Side-chain changes in a nanobody against a DUF1653 domain-containing protein

Target, a bacterial DUF1653 domain-containing protein: MTETEARALATHRHYKGGLYRVIGVARHSETEEAMIVYEHLWPHERGLWVRPAAMFNETLADGTPRFAPLDIPL

Starting nanobody, numbered sequentially along the chain: QVQLVESGGGLVQAGGSLRLSCVVSGSIPGPYIMGWYRQAPGKQRELVAAIRSNGYTYYVDSVKGRFTISKDNAKKTVYLQMNSLKPEDTADYFCNLLQVGVIPREVWGQGTQVTVSS

All structures and effects on binding were computed, not determined experimentally.

(1) Once R52Q + Y58N was introduced, the predicted interaction was severely undermined relative to the starting design, the initial baseline. In the binder's CDR2, R52 had hydrogen-bonded to the backbone of target R7, A8 and A10, while Y58 had rested against target helix residues T4, E5 and A8. The candidate could not be placed reliably. Glutamine lacks arginine's charge and reach, and asparagine lacks tyrosine's ring, so either loss could have been responsible.

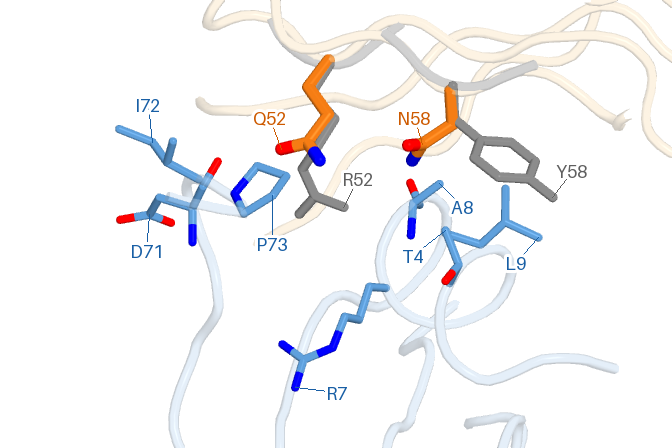
R52Q + Y58N overlaid on the baseline pose, with old side chains gray, new ones orange and target residues, including T4, R7 and A8, blue. Dashes in these pictures mark polar contacts in a single prediction; a bond that most other predictions lack is treated as absent in the text.

(2) For the I33F + A50Q + L98F candidate, the predicted affinity declined steeply. Binder I33 had contacted target L9, binder A50 had grazed target A8 and L9, and binder L98 in CDR3 had lain against target R21 and I23. No dependable complex emerged. All three replacements were bulkier, which suggested crowding, although their effects were not separated.

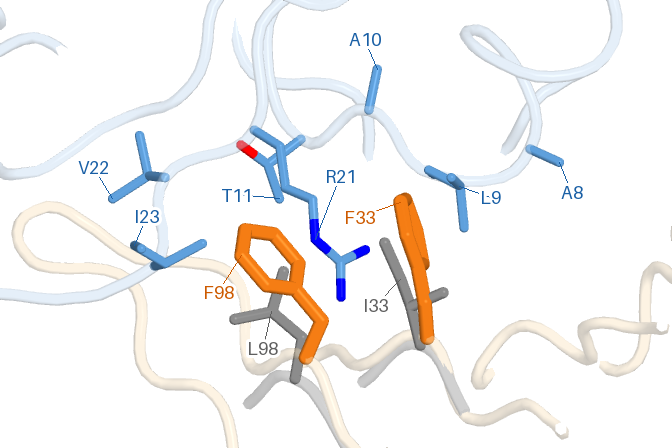
I33F and L98F overlaid on the baseline pose near target L9, R21 and I23.

(3) The changes N54S + Q99D gave a prediction of weakened binding relative to the baseline. Binder N54 in CDR2 had brushed target D71 and I72, whereas serine made no lasting contact, and neither residue at binder position 99 steadily engaged the target. Elsewhere, binder P104 lost its packing against target G24 and V25. That loss may have mattered, but the contacts did not reveal its cause.

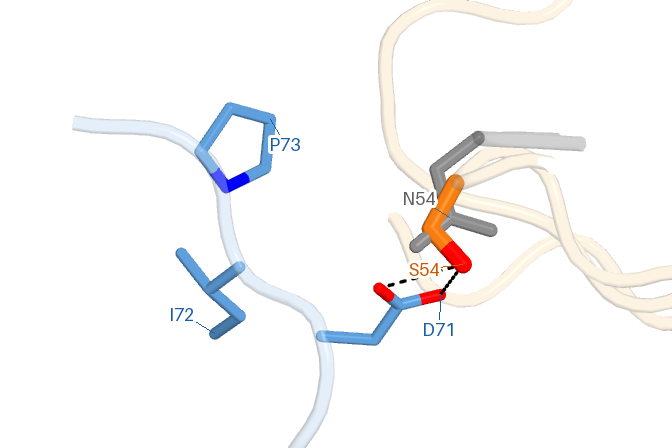
N54S beside target D71, I72 and P73.

(4) As a variant of the baseline, Y58K was predicted to be a much weaker binder. With the tyrosine no longer covering target T4, E5 and A8, no convincing binding mode was found. Lysine might in principle have paired with target E5, but a flexible, charged chain apparently could not replace a broad ring against this helix.

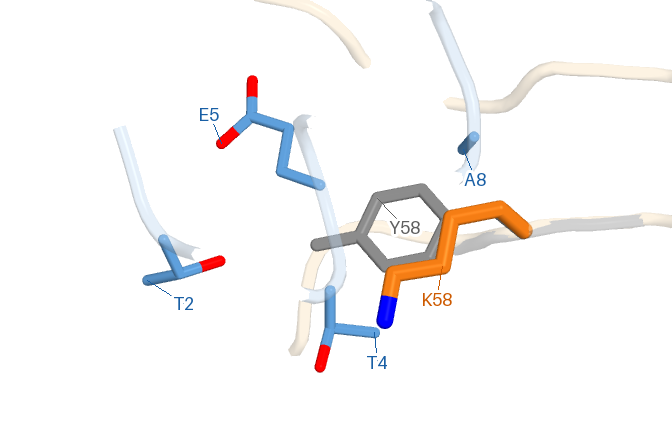
Y58K overlaid on the baseline pose near target T4, E5 and A8.

(5) Given Y58T + L98E + V100T, the candidate was expected to fall far short of the baseline in binding. The original side chains had met the target's helix, its R21 and I23, and its T11, respectively, and the candidate's placement was uncertain. Loss of the ring and a new charge beside hydrophobic target I23 were both plausible causes, despite the possibility of a salt bridge to target R21.

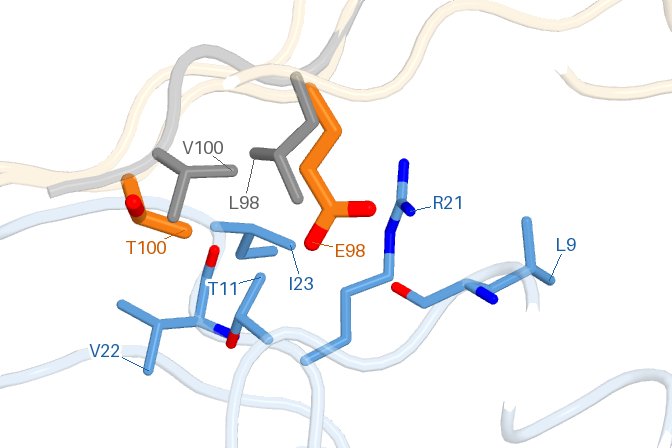
L98E and V100T overlaid on the baseline pose near target T11, R21 and I23.

(6) Under A50V, predicted affinity for the target went up. Alanine at this CDR2 position had scarcely reached target A8 and L9, whereas valine packed against both, probably filling a small hydrophobic gap. Binder R52 also gained contact with target I72, and binder N54 with target P73, although binder I33 eased away from target L9. This candidate became the baseline.

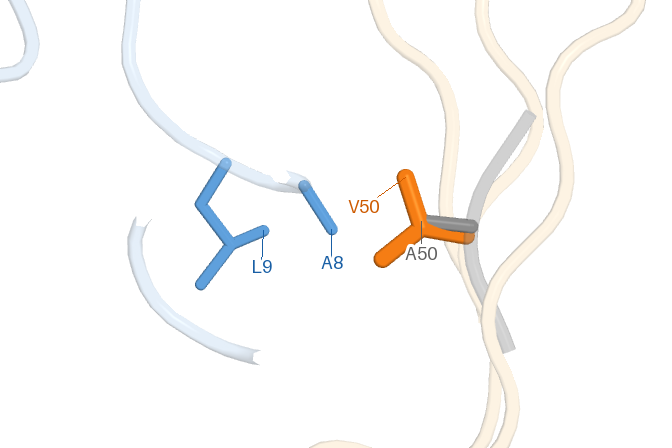
A50V beside target A8 and L9.

(7) Once S53R was made, the modelled interaction was greatly undermined. The CDR2 serine had made only glancing contact with target L74, and the arginine candidate had no reliable bound arrangement. So marginal a contact did not explain the loss, though the site may have lacked room for a long, charged side chain.

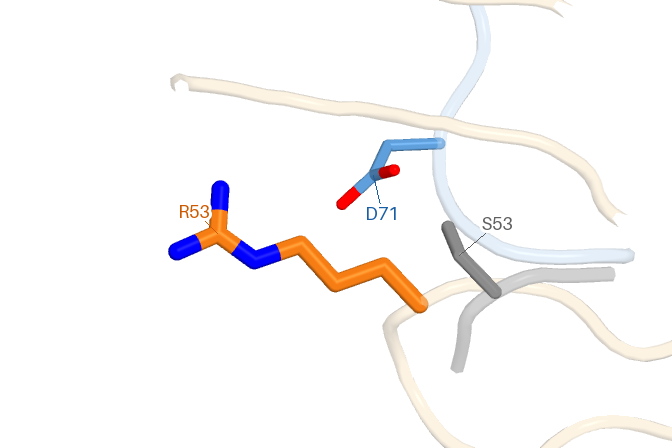
S53R shown with target D71.

(8) For the Y58T candidate, the computed affinity declined sharply. The tyrosine's packing on target T4, E5 and A8 was removed, and the binder could no longer be positioned with confidence. This change, also part of candidate 5, was therefore damaging by itself. As with lysine, the likely cause was the missing aromatic surface.

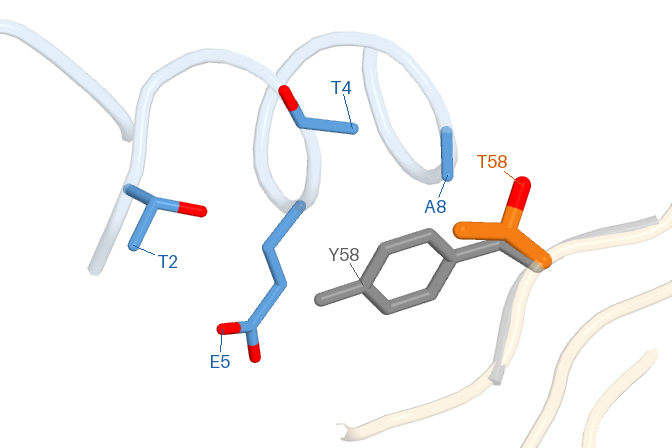
Y58T overlaid on the baseline pose near target T4, E5 and A8.

(9) With R52D + L98Y + V100L, binding was predicted to be greatly weakened relative to the baseline. Binder R52 had bonded to the target backbone and touched target I72, while binder L98 and V100 had covered target R21, I23 and T11. No trustworthy complex was obtained. Aspartate cannot donate hydrogen bonds to backbone carbonyls as arginine does, but the two enlarged CDR3 side chains may also have contributed.

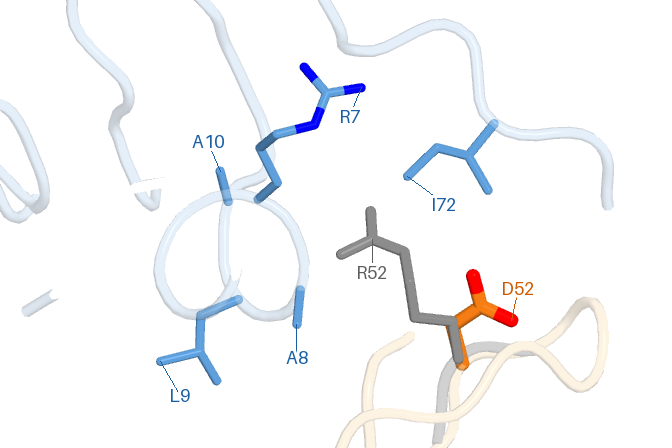
R52D overlaid on the baseline pose near target R7, A8, A10 and I72.

(10) As a variant of the baseline, N54I + V100T was a stronger predicted binder. Binder position 54 shifted its packing from target P73 to target D71, and binder R52 exchanged its contact with target I72 for a salt bridge to that aspartate. Threonine, similar in shape to valine, kept the contact with target T11. The salt bridge offered a possible explanation, although neither change was tested alone. Both were carried forward.

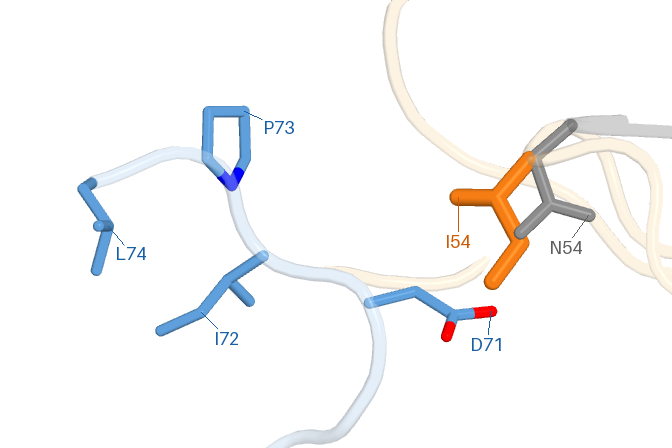
N54I beside target D71, I72, P73 and L74.

(11) Given V50A + I54S, the candidate was expected to bind far less well than the baseline. Binder V50 had packed against target A8 and L9, and binder I54 against target D71; their smaller replacements only skimmed target L9 and D71. New packing of binder I33 on target L9 and binder R52 on target A8 evidently did not compensate. The result agreed with the benefit of valine in candidate 6, though serine may have shared responsibility.

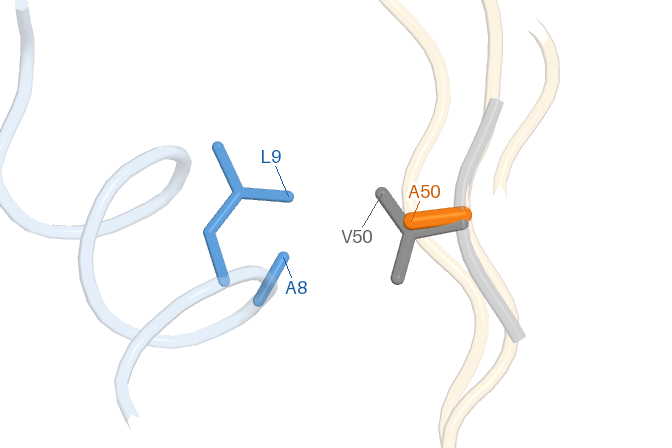
V50A beside target A8 and L9.

(12) Under P31K + I54N + V102K, the modelled affinity went up. In place of isoleucine's contact with target D71, the restored asparagine hydrogen-bonded to the backbone of target I72 and lay against target L74. Binder R52 and Y56 gained packing on target I72, and binder E106 formed a main-chain hydrogen bond with target I23. The salt bridge to target D71 and the packing of binder T100 on target T11 were lost. Binder K31 in CDR1, like the proline, only grazed target D71, and binder position 102 still had no steady contact. The lysines may have acted through loop shape or overall charge, but no single change could be credited. All three entered the baseline.

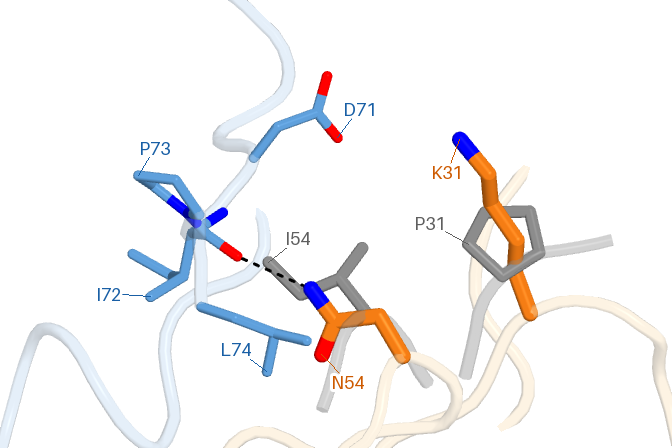
I54N and P31K shown with target D71, I72, P73 and L74.

(13) Once K31P + P104S was introduced, the predicted interaction was undermined. Binder P104 in CDR3 had spanned target strand residues V22, G24 and V25, of which serine retained only G24. Binder position 31 also lost its faint contact with target D71. Reduced nonpolar contact with the two valines seemed the more direct explanation, although it was not isolated.

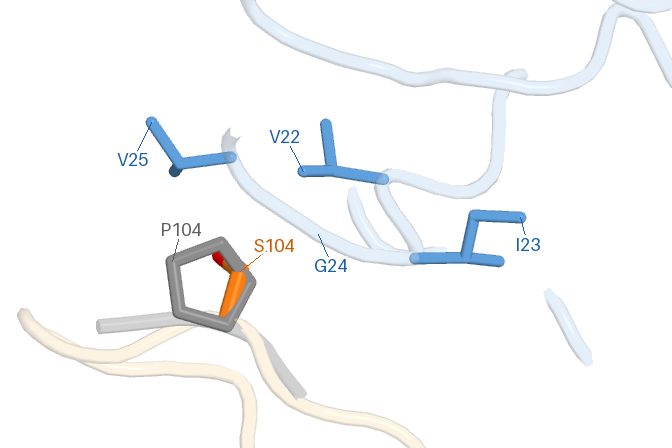
P104S beside target V22, I23, G24 and V25.

(14) For the N54L + P104I candidate, the expected affinity declined. Leucine packed against target I72 and P73 but gave up asparagine's hydrogen bond and its contact with target L74. Isoleucine kept target V22 and G24 while trading V25 for I23, and binder E106 lost both its hydrogen bond and its packing with target I23. These losses apparently outweighed a new bond from binder R52 to the backbone of target L70.

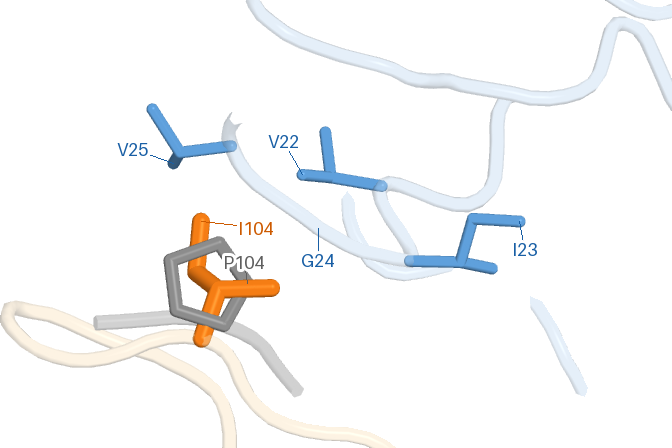
P104I beside target V22, I23, G24 and V25.

(15) The changes R52I + N54W + P104H gave a prediction of much weaker binding than the baseline. They removed the two CDR2 side chains that had bonded to the target backbone, together with the proline seated on target V22, G24 and V25. The candidate found no credible position on the target. Lost hydrogen bonds and added bulk were both reasonable explanations.

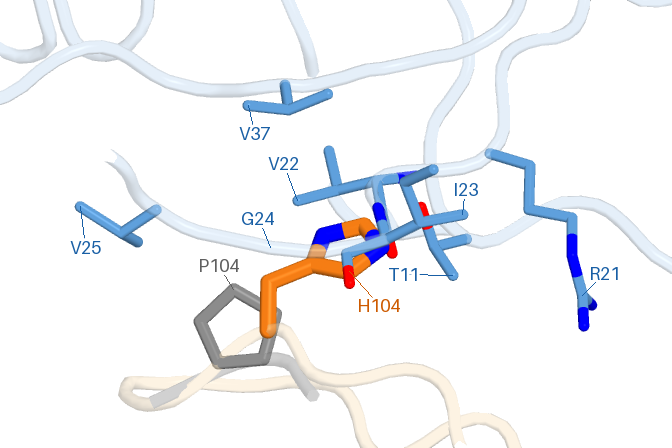
P104H overlaid on the baseline pose near target V22, G24 and V25.

(16) As a variant of the baseline, P29S + R105S was predicted to be about as effective a binder. Binder position 29 in CDR1 had no persistent target contact before or after, and position 105 in CDR3 only brushed target I23 with either side chain. Both appeared peripheral, and the baseline was left as it was.

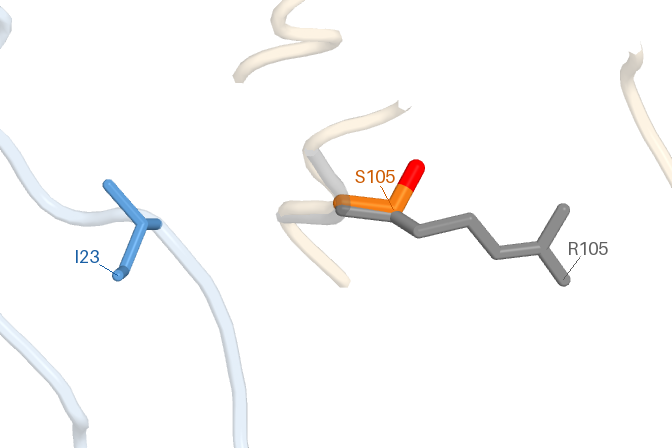
R105S beside target I23.

(17) Given G55D + T100S, binding was expected to fall far below that of the baseline. The light contacts of binder G55 with target L74 and binder T100 with target T11 disappeared, and binder N54 no longer packed on target L74. These losses seemed small for such a decline. Glycine permits backbone angles unfavorable to most residues, so its replacement may have distorted the CDR2 turn.

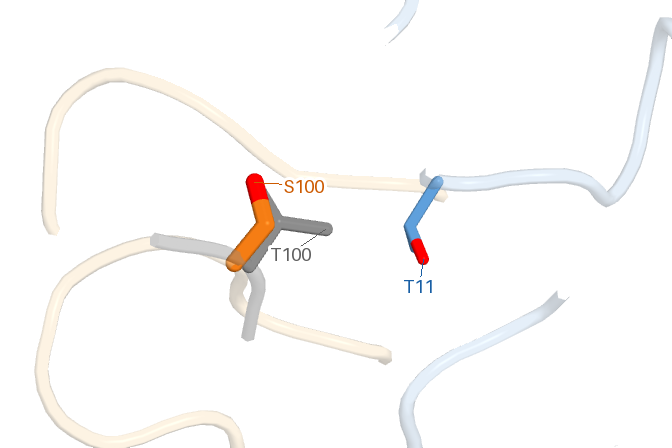
T100S shown with target T11.

(18) Under I33V + G55K, the computed affinity went down steeply. Binder I33 in CDR1 had loosely bordered target A8 through T11 and R21, of which valine reached only A8 and R21. Lysine lost glycine's slight contact with target L74. Binder R52 also left target I72, and binder N54 lost its hold on target I72 and L74. As in candidate 17, a disturbed CDR2 turn was plausible, but the glycine was never changed alone.

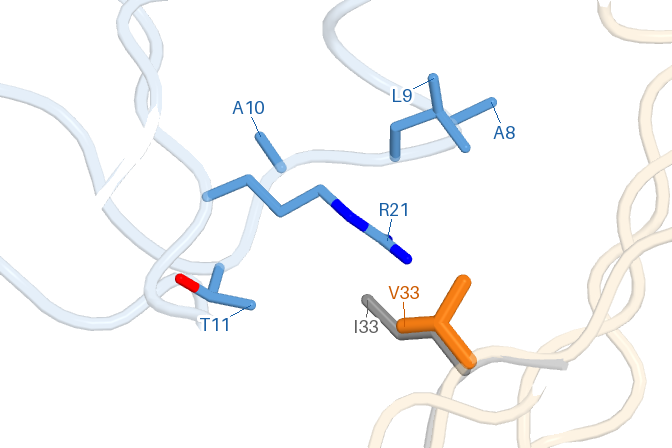
I33V shown with target A8, L9, A10, T11 and R21.

(19) Once Y58V + L98G was introduced, the predicted interaction was severely undermined. Binder Y58 had covered target T4, E5 and A8, and binder L98 had covered target R21 and I23. The resulting complex was too uncertain to assign contacts. Valine offers less surface than tyrosine and glycine has no side chain, so packing was probably lost on both helix and strand.

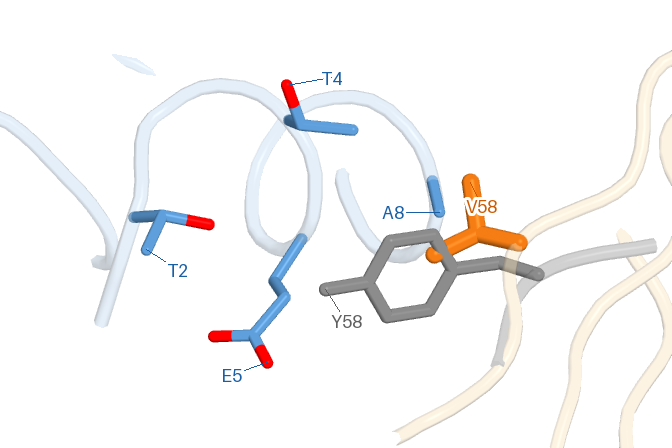
Y58V shown with target T2, T4, E5 and A8.

The best design overall was candidate 12, which differed from the start by P31K + A50V + V100T + V102K. It was predicted to bind far better than the starting nanobody, and its interface was modelled with confidence.

Final nanobody: QVQLVESGGGLVQAGGSLRLSCVVSGSIPGKYIMGWYRQAPGKQRELVAVIRSNGYTYYVDSVKGRFTISKDNAKKTVYLQMNSLKPEDTADYFCNLLQTGKIPREVWGQGTQVTVSS

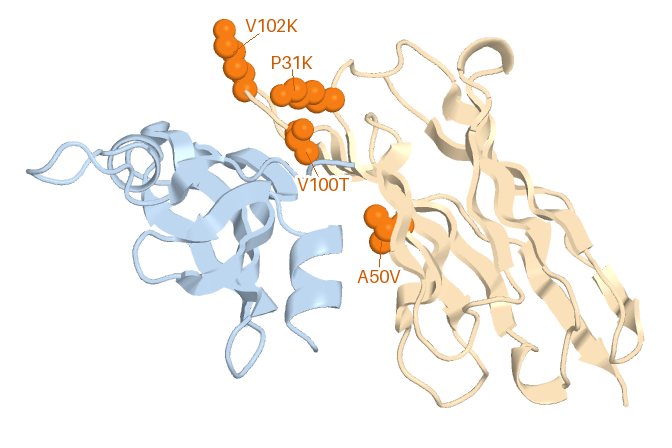
The final complex, with the target pale blue, the binder pale orange and side chains that differ from the start as orange spheres.

At the target's helix and the nearby loop ending in L74, the predictions favored close packing combined with hydrogen bonds to the backbone. On the binder, this meant framework L47 against target E5 and L9, a compact hydrophobic valine at position 50 against target A8 and L9, and tyrosine at 58 along the helix. Binder R52 donated hydrogen bonds at the helix end, and binder Y56 bridged target A8 and I72. Asparagine at binder position 54 bonded to the target loop, although isoleucine there had also appeared in an improved candidate. Only A50V was shown to help by itself.

Along the target strand from R21 to V25, the predictions favored nonpolar L98 and P104 in the binder's CDR3. Binder N96 and E106 held target R21 through a hydrogen bond and a salt bridge, respectively, though neither was varied. The clearest binder changes to avoid were replacing Y58 with a nonaromatic residue and placing arginine at position 53. On the less direct evidence of combined changes, the predictions also disfavored replacing binder R52, G55, L98 or P104, putting serine at position 54, and adding bulk at positions 33, 50 and 98 together.